# Substitutions in a nanobody against a putative pre-16S rRNA nuclease

The starting design is a 114-residue nanobody (VHH) set against a putative pre-16S rRNA nuclease from Lactobacillus acidophilus. Its CDR1 lies along a target helix and the adjoining loop, while CDR2, CDR3 and part of the framework meet another helix, a strand and nearby loops. All structures and binding outcomes here are computed, and none is measured in an experiment.

Target sequence: MRLLGLDVGSKTVGVAISDELGITAQKLETIQIDETKYNFGMRPLKKLVRQYDVDGFVLGLPKNMDGTSGNSVARSKAYGKRLEEKFNLPVYYSDERLTTIESRRVLIEDAGMHDRKKRKQVIDQMAAVLILQNYLDLHRKD

Starting nanobody: QVQLVETGGGLVQPGGSLRLSCTASGFRLIYFQVTWYRQAPGKQRELVAVIRPLSTDTNYTDSVRGRFTISRDNTKNMVYLQMNSLKPEDTAVYYCNVQGLGSWGQGTQVTVSS

A model of the two together, with the target as the first chain:
């Protein structure tokens, strides 16, 4: 069973993929989008769904304390509805708590990566991966 | 510079044992999920074993469960794959992967042959 984890932003969608056993998540790619041109990245996603025989999607529901977190949740849910309509595949949501993501960011800093640019790249690449990994961990089948 | 290095591969007879090592420079492995993958000629890379960050929680693909053990030595900044009861079907290049880095090492060859 193959799942895509999606980190839906305003300008990009980060994509992660599970292994066939549903144990670990890996970064797959980043899709560029442009809401002003109605480009939501469905064509690249269609290629990935076919290539990997994808069985469903996992989207994050980011929470934070400013008003943009409300827009981020609404964006994720709207994107999920587009996915259901386009692919007729299940869409699952993973509750992204700030403490979980911030704990991984702190751990990356503690890991001895002192180059700020490299650290930012690793953190940015991790978002979709952590969304999918958290889902896999919570739905682990022993 | 962030690098992953796999070592410990070799030629071994069926039923033999090898211990693979994965080390990283420029950061501490304990904070990351580490996975061993393998790739035989003409086949796709496949999951072998995984170890969670900051823990000893592990998992394995069914074909190696009970024969292979993934472990971590935090004082040496290393992750190991102990491979026992090796079979010809285990012949492959073995790679370690650190979740979030987006790159792979060169791998280490394991050949199980009589």
């Amino acid at each position: 069973m193959r799942l895509l984890g999606l980190d839906v932003g305003s300008k990009t969608v980060g994509v992660a993929i599970s292994d066939e056993l549903g144990i670990t998540a890996q970064k797959l790619e980043t899709i560029q989008i442009d809401e002003t041109k109605y480009n939501f990245g469905m064509r690249p996603l269609k290629k990935l769904v076919r290539q990997y025989d994808v069985d469903g999607f996992v989207l994050g529901l980011p929470k934070n304390m400013d008003g943009t977190s409300g827009n981020s949740v609404a964006r994720s849910k709207a994107y999920g509805k587009r996915l259901e309509e386009k692919f007729n595949l299940p869409v699952y949501y993973s509750d992204e708590r700030l403490t979980t993501i911030e704990s991984r960011r702190v751990l990356i800093e503690d890991a001895g990566m002192h180059d700020r640019k490299k650290r930012k790249q690793v953190i940015d690449q991790m978002a979709a991966v952590l969304i999918l990994q958290n889902y896999l961990d919570l739905h682990r089948k022993d | 510079q962030v690098q992953l290095v796999e070592t410990g591969g070799g030629l071994v007879q069926p039923g033999g044992s090898l211990r693979l090592s994965c080390t990283a420079s420029g950061f501490r492995l304990i904070y990351f999920q580490v996975t061993w993958y393998r790739q035989a000629p003409g086949k796709q890379r496949e999951l072998v074993a995984v170890i969670r960050p900051l823990s000893t929680d592990t998992n394995y693909t069914d074909s190696v469960r009970g024969r292979f053990t993934i472990s971590r030595d935090n004082t040496k900044n290393m992750v190991y794959l102990q491979m026992n009861s090796l079979k010809p079907e285990d012949t492959a290049v073995y790679y370690c992967n650190v979740q979030g880095l987006g790159s792979w090492g060169q791998g280490t060859q394991v050949t199980v042959s009589s």

Numbering is sequential along each chain and follows no antibody scheme. Substitutions are always in the binder, and each variant is compared with its parent, the best design so far.

## R28Q and D57E

The binder's Arg28, in CDR1, packs against target Ala111 and shares a backbone hydrogen bond with it. Its Asp57, in CDR2, forms a salt bridge with target Arg140. What happens with glutamine and glutamate in their places?

Predicted binding is about the same, and the parent stays. Gln28 loses the packing but keeps the hydrogen bond, Glu57 keeps the salt bridge, and binder Leu101 now rests against target Val122. Both polar links survive, which may explain the tie.

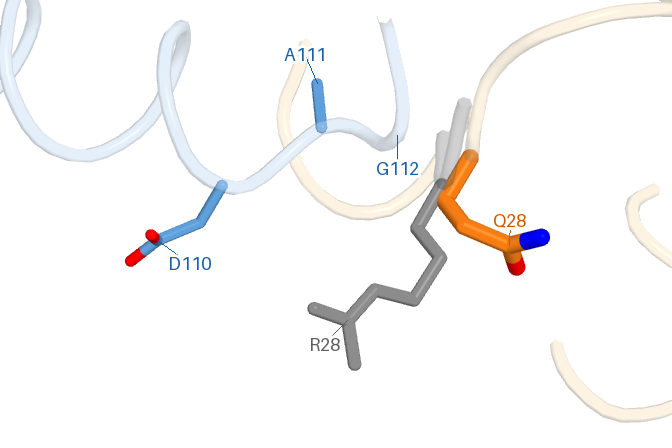
R28Q near target Asp110, Ala111 and Gly112, with the old side chain gray, the new one orange and target residues blue. The close-ups each come from a single predicted structure, whose polar contacts are dashed; the text follows the consensus of the predictions, so the two can differ.

## F32P

In CDR1, Phe32 sits against the target's Ile108 and Ala111. How does proline fare here?

The variant is expected to be a much weaker binder, has no reliable modelled pose, and is dropped. Proline removes a broad nonpolar ring and constrains the backbone, so it probably costs both packing and loop shape.

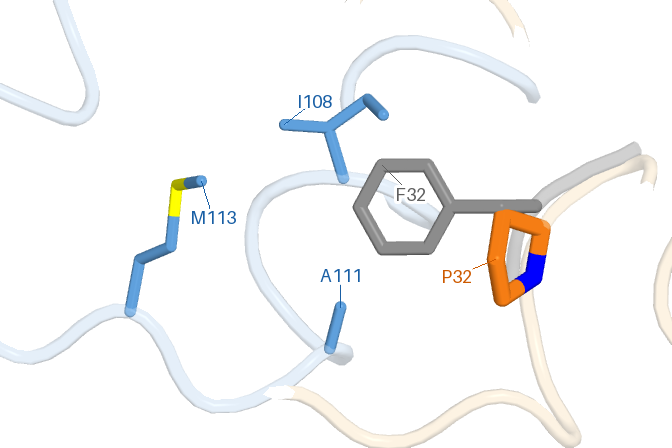
F32P beside target Ile108, Ala111 and Met113.

## R52N and G100D

Arg52 in CDR2 forms a salt bridge with target Asp137 but lies near the like-charged Arg140. Gly100 in CDR3 grazes target Val122, Gln125 and Met126. What do asparagine at 52 and aspartate at 100 bring?

Together they are predicted to diminish binding sharply, and the parent stands. No dependable pose emerges. Burying a charge beside valine and methionine is a plausible cost, though the two effects cannot be separated.

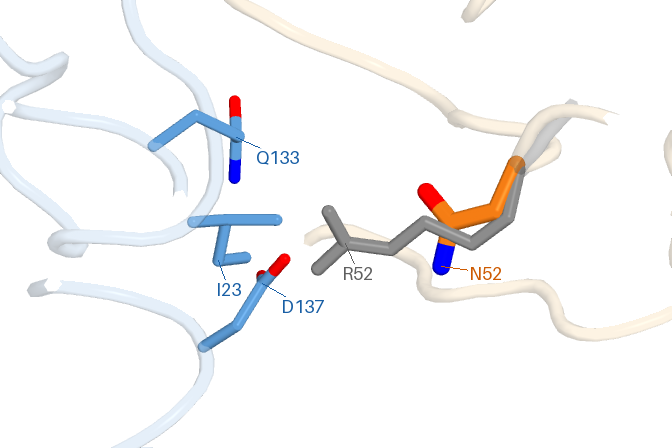
R52N overlaid on the parent's pose, with target Ile23, Gln133 and Asp137.

## L54D and L101D

Leu54 in CDR2 leans on target Leu107, while Leu101 in CDR3 brushes target Met113, Val122 and Gln125. What if both become aspartate?

The result is a far poorer predicted binder with an uncertain pose, and it is set aside. Each substitution puts a carboxylate, which prefers water, beside mostly nonpolar surface. Either could be responsible.

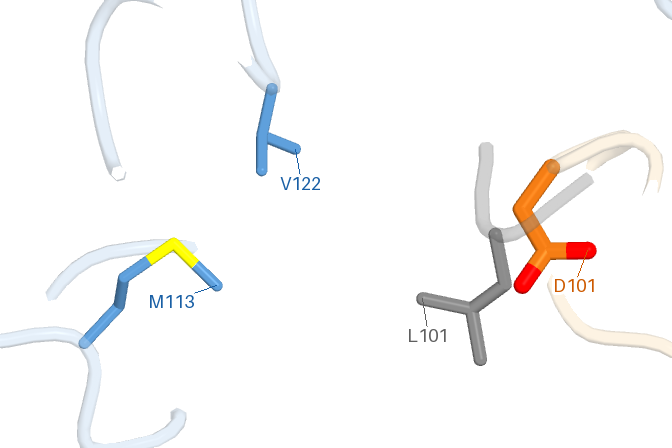
L101D with target Met113 and Val122.

## G102A

Gly102 in CDR3 makes only glancing contact with target Gln125. What does adding a methyl group do?

It is predicted to boost binding, and this variant becomes the parent. Ala102 has no steady target contact itself. Elsewhere, binder Thr35 and Leu47 now pack against target Thr24, and binder Gln99 gains a backbone hydrogen bond with target Lys27, though binder Phe27 leaves target Ala111. Alanine is less flexible than glycine and may steady CDR3 against the target strand.

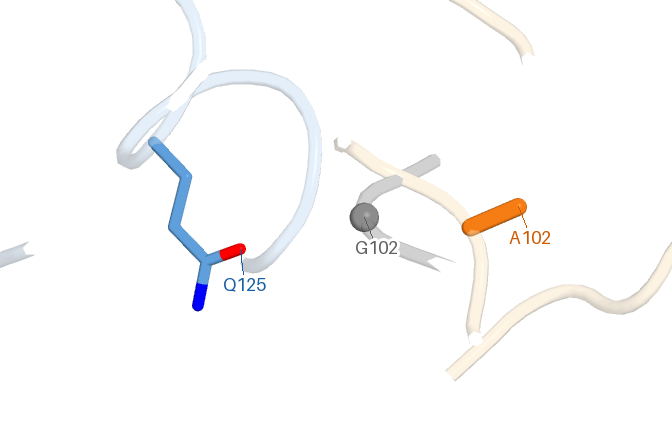
G102A near target Gln125.

## R28M and L101Y

The binder's Arg28 retains its backbone bond to target Ala111, and its Leu101 now nestles against target Lys27, Gln125 and Met126. How do methionine at 28 and tyrosine at 101 compare?

This pair is expected to make a much weaker binder and is not kept. The complex cannot be modelled with confidence. Tyrosine may be too bulky for the leucine's space, but a contribution from Met28 cannot be excluded.

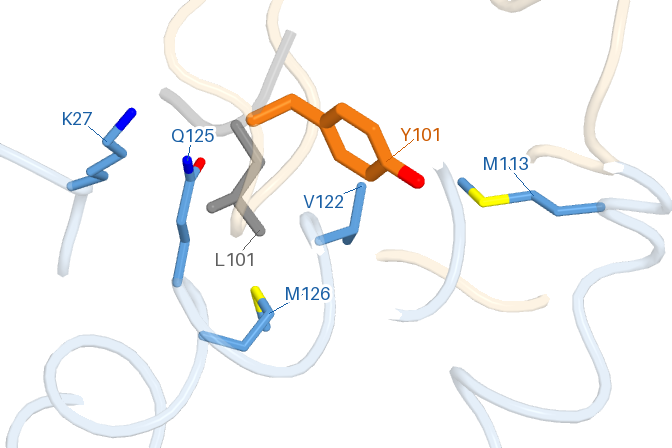
L101Y overlaid on the parent's pose, with target Lys27, Met113, Val122, Gln125 and Met126.

## P53V

Pro53 in CDR2 has no lasting contact with the target. What follows from a change to valine?

Predicted binding hardly moves, so the parent remains. Val53 just reaches target Arg104 and Leu107, apparently too lightly to matter.

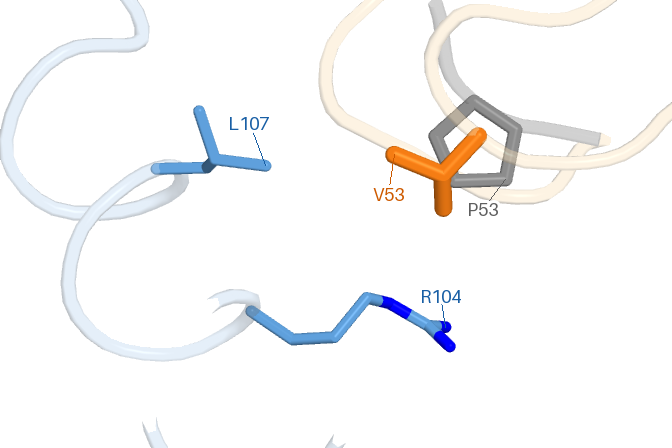
P53V beside target Arg104 and Leu107.

## G26T, F32Y and R52N

In CDR1, Gly26 skims target Gly112 and Met113, and Phe32 packs against target Ile108, Ala111 and Met113. Binder Arg52 still pairs with target Asp137, close to Arg140. How does the design respond to threonine, tyrosine and asparagine, respectively?

It becomes a far poorer predicted binder, without a trustworthy pose, and the parent is retained. The tyrosine hydroxyl may suit its nonpolar surroundings badly, or threonine may strain the loop. Asn52 has now appeared in two poor variants, but never alone.

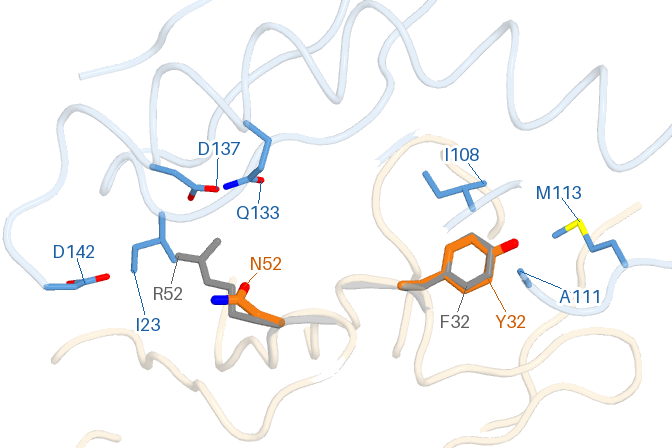
F32Y and R52N overlaid on the parent's pose, with target residues including Ile108, Ala111, Met113 and Asp137.

## F32W, L54M and N59I

The binder's Phe32 covers target Ile108, Ala111 and Met113, its Leu54 meets target Leu107, and its Asn59 in CDR2 touches target Ile23. What comes of tryptophan, methionine and isoleucine at these sites?

The variant is expected to bind about as well as the parent, which stays. Trp32 packs against target Val122 and Met126 instead, Met54 loses steady contact, and Ile59 touches target Ile23 and Arg140. Binder Asn97 gains a hydrogen bond to target Gln26, but contacts from binder Phe27, Arg28 and Thr35 disappear. Gains and losses seem to cancel.

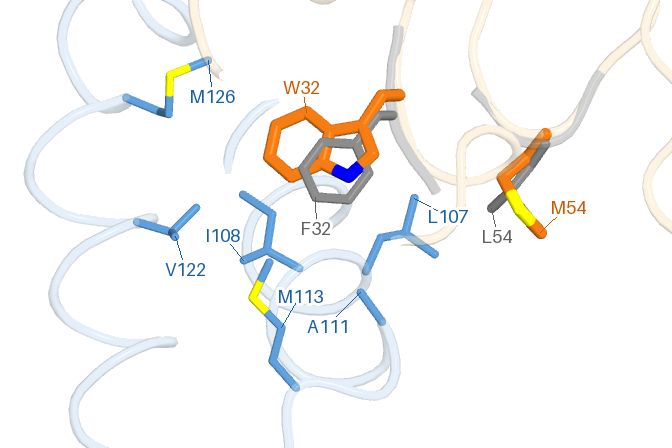
F32W and L54M with target Leu107, Ile108, Ala111, Met113, Val122 and Met126.

## F32L, Q33S and Q99L

Next to Phe32 and its nonpolar patch, binder Gln33 hydrogen-bonds to target Thr24 and Gln133. Gln99 in CDR3 bonds to target Gln133 and the backbone of Ala25 and Lys27, and packs against Val129. What is the effect of leucine at 32 and 99 with serine at 33?

These substitutions are predicted to diminish binding greatly and are discarded. No convincing pose is found. Leucine's side chain cannot hydrogen-bond, serine has a shorter reach and the aromatic ring is gone, so several losses may combine.

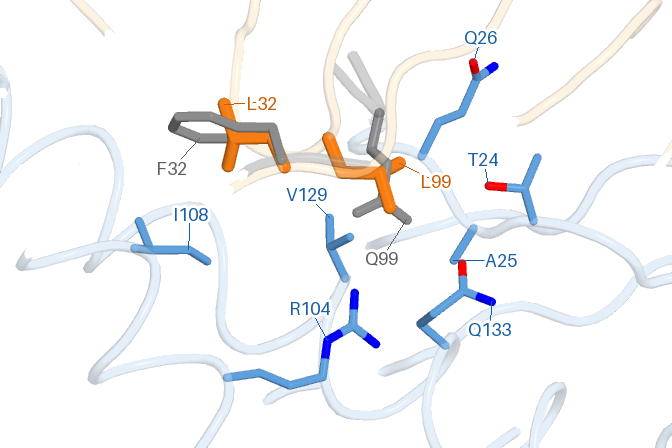
Q99L and F32L overlaid on the parent's pose, with target residues including Ala25, Ile108, Val129 and Gln133.

## R28D, D57S and G100L

Binder Arg28 bonds to the backbone of target Ala111, Asp57 now lacks a steady partner, and Gly100 lightly touches target Gln26 and Lys27. Where do aspartate, serine and leucine, in that order, take the design?

A much weaker binder is expected, and the parent holds. Leu100 packs against target Ile108, Met126 and Leu130, while Asp28 only grazes target Ala111 and Ser57 only grazes target Arg140. Despite some new contacts elsewhere, the backbone bonds to target Ala111 and Lys27 are lost. Leucine may gain its packing by displacing the loops, though no substitution is isolated.

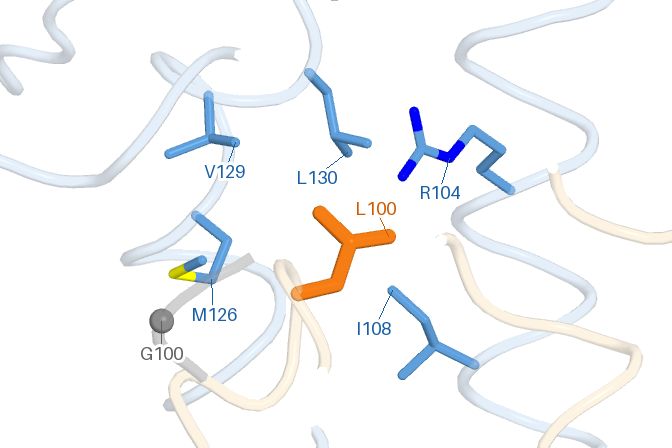
G100L, with the parent overlaid on the new pose, among target Arg104, Ile108, Met126, Val129 and Leu130.

## R52Q and G100F

Binder Arg52 sits between the attraction of target Asp137 and the repulsion of Arg140, while binder Gly100 barely reaches target Gln26 and Lys27. How do glutamine at 52 and phenylalanine at 100 perform?

The variant is a better predicted binder and becomes the parent. Gln52 has no steady contact, but Phe100 packs against target Met113, Val122 and Met126. Binder Val98, Gln99 and Leu101 gain backbone hydrogen bonds to target Gln26, while a few contacts go, including binder Gln33's bond to target Gln133. The ring probably fills a nonpolar patch while leaving CDR3 aligned with the strand, although Gln52 may share the credit.

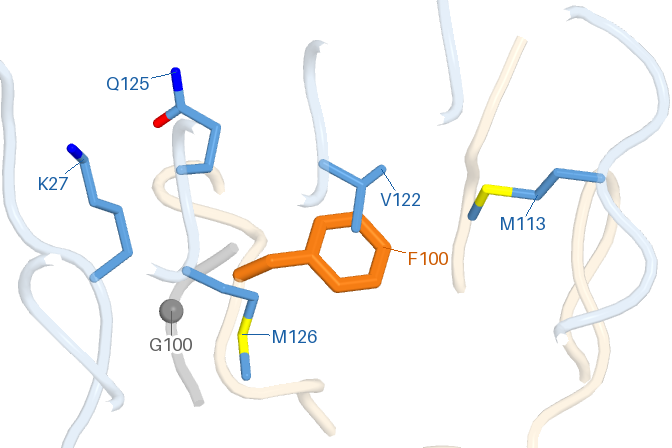
G100F, with the parent overlaid on the new pose, among target Lys27, Met113, Val122, Gln125 and Met126.

## R28D, D57R and Q99E

Binder Arg28 keeps its bond to target Ala111, and Asp57 remains unpaired. Binder Gln99 bonds to target Ala25, Gln26, Lys27 and Gln133 and packs against Met126 and Val129. What happens when the charges at 28 and 57 are reversed and 99 becomes glutamate?

The combination is predicted to boost binding and is carried forward. Glu99 forms a salt bridge with target Arg104, keeping its packing and the Lys27 bond but losing the others. Asp28 bonds to and packs against target Ala111. Binder Tyr31 gains a backbone bond to target Arg104, and binder Gln33 switches its hydrogen bond from target Thr24 to Gln133. The salt bridge is a plausible source of the gain, whereas Arg57, near the like-charged target Arg140, offers no obvious benefit.

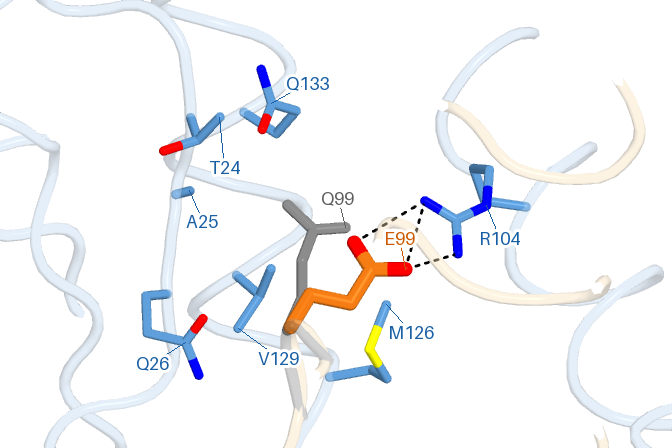
Q99E with target residues including Gln26, Arg104, Met126, Val129 and Gln133.

## L101S

The binder's Leu101 makes a backbone hydrogen bond to target Gln26. How does the small, polar serine do here?

It yields a far poorer predicted binder and is not adopted. Ser101 has no steady contact, and hydrogen bonds from binder Gln33 to target Gln133 and binder Leu47 to target Glu20 vanish too. Serine could make the same backbone bond, so leucine's side chain probably helps position the loop.

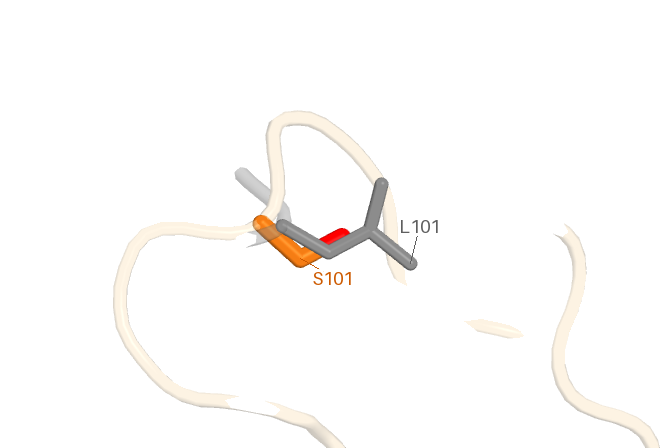
L101S, with the parent overlaid on the new pose and no target residue close enough to be drawn.

## P53V and L101S

Binder Pro53 now packs against target Arg104, and Leu101 bonds to target Gln26. What does valine at 53 do in combination with serine at 101?

This variant is expected to be a much weaker binder, leaving the parent in place. The pose shifts, Val53 merely brushes target Met126 and Val129, and Ser101 again lacks steady contact. L101S alone could account for the decline, and valine does not compensate.

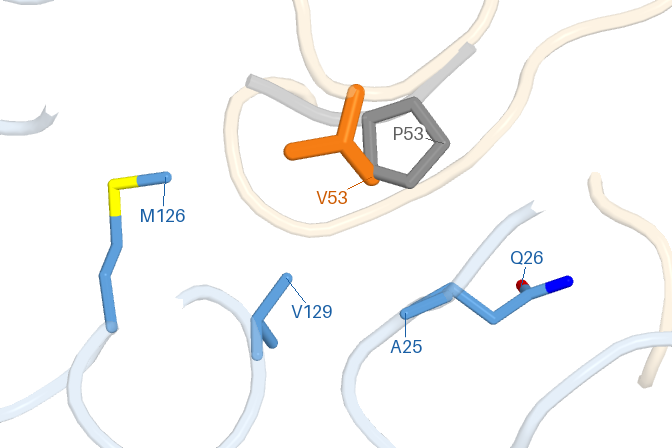
P53V, with the parent overlaid on the new pose, near target Ala25, Gln26, Met126 and Val129.

## What this target wants from a binder

The best design carries R28D, R52Q, D57R, Q99E, G100F and G102A. It is a far better predicted binder than the start, with a confidently modelled interface.

Final nanobody: QVQLVETGGGLVQPGGSLRLSCTASGFDLIYFQVTWYRQAPGKQRELVAVIQPLSTRTNYTDSVRGRFTISRDNTKNMVYLQMNSLKPEDTAVYYCNVEFLASWGQGTQVTVSS

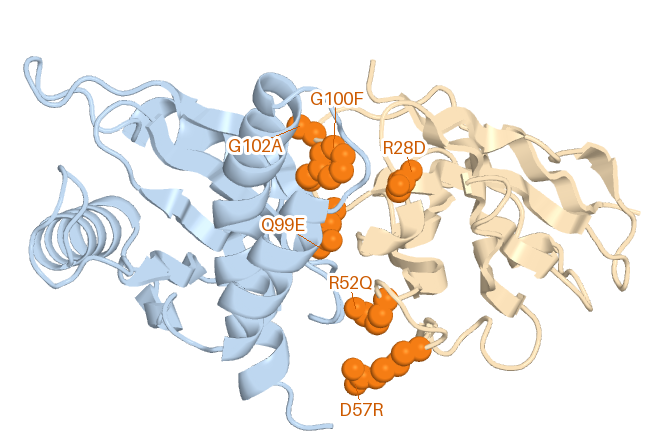
The whole final complex, with the target pale blue, the binder pale orange and side chains that differ from the start as orange spheres.

The predictions favor a CDR3 that hydrogen-bonds along the target strand at Gln26 and Lys27, with Glu99 facing target Arg104 and Phe100 covering target Val122 and Met126. Leucine at 101 and alanine at 102 are each supported by a single substitution, while the evidence for Glu99 and Phe100 comes from combinations.

In CDR1, they favor a nonpolar aromatic ring at 32, a hydrogen-bonding glutamine at 33, and a backbone at 28 that reaches target Ala111, which several side chains allow. CDR2 appears more forgiving, as the best design lacks both of its original salt bridges.

The clearest things to avoid are proline at 32 and serine at 101. Aspartate or leucine at 100, aspartate or tyrosine at 101, tyrosine or leucine at 32, and asparagine at 52 also appear only in much poorer predicted binders, though always alongside other substitutions.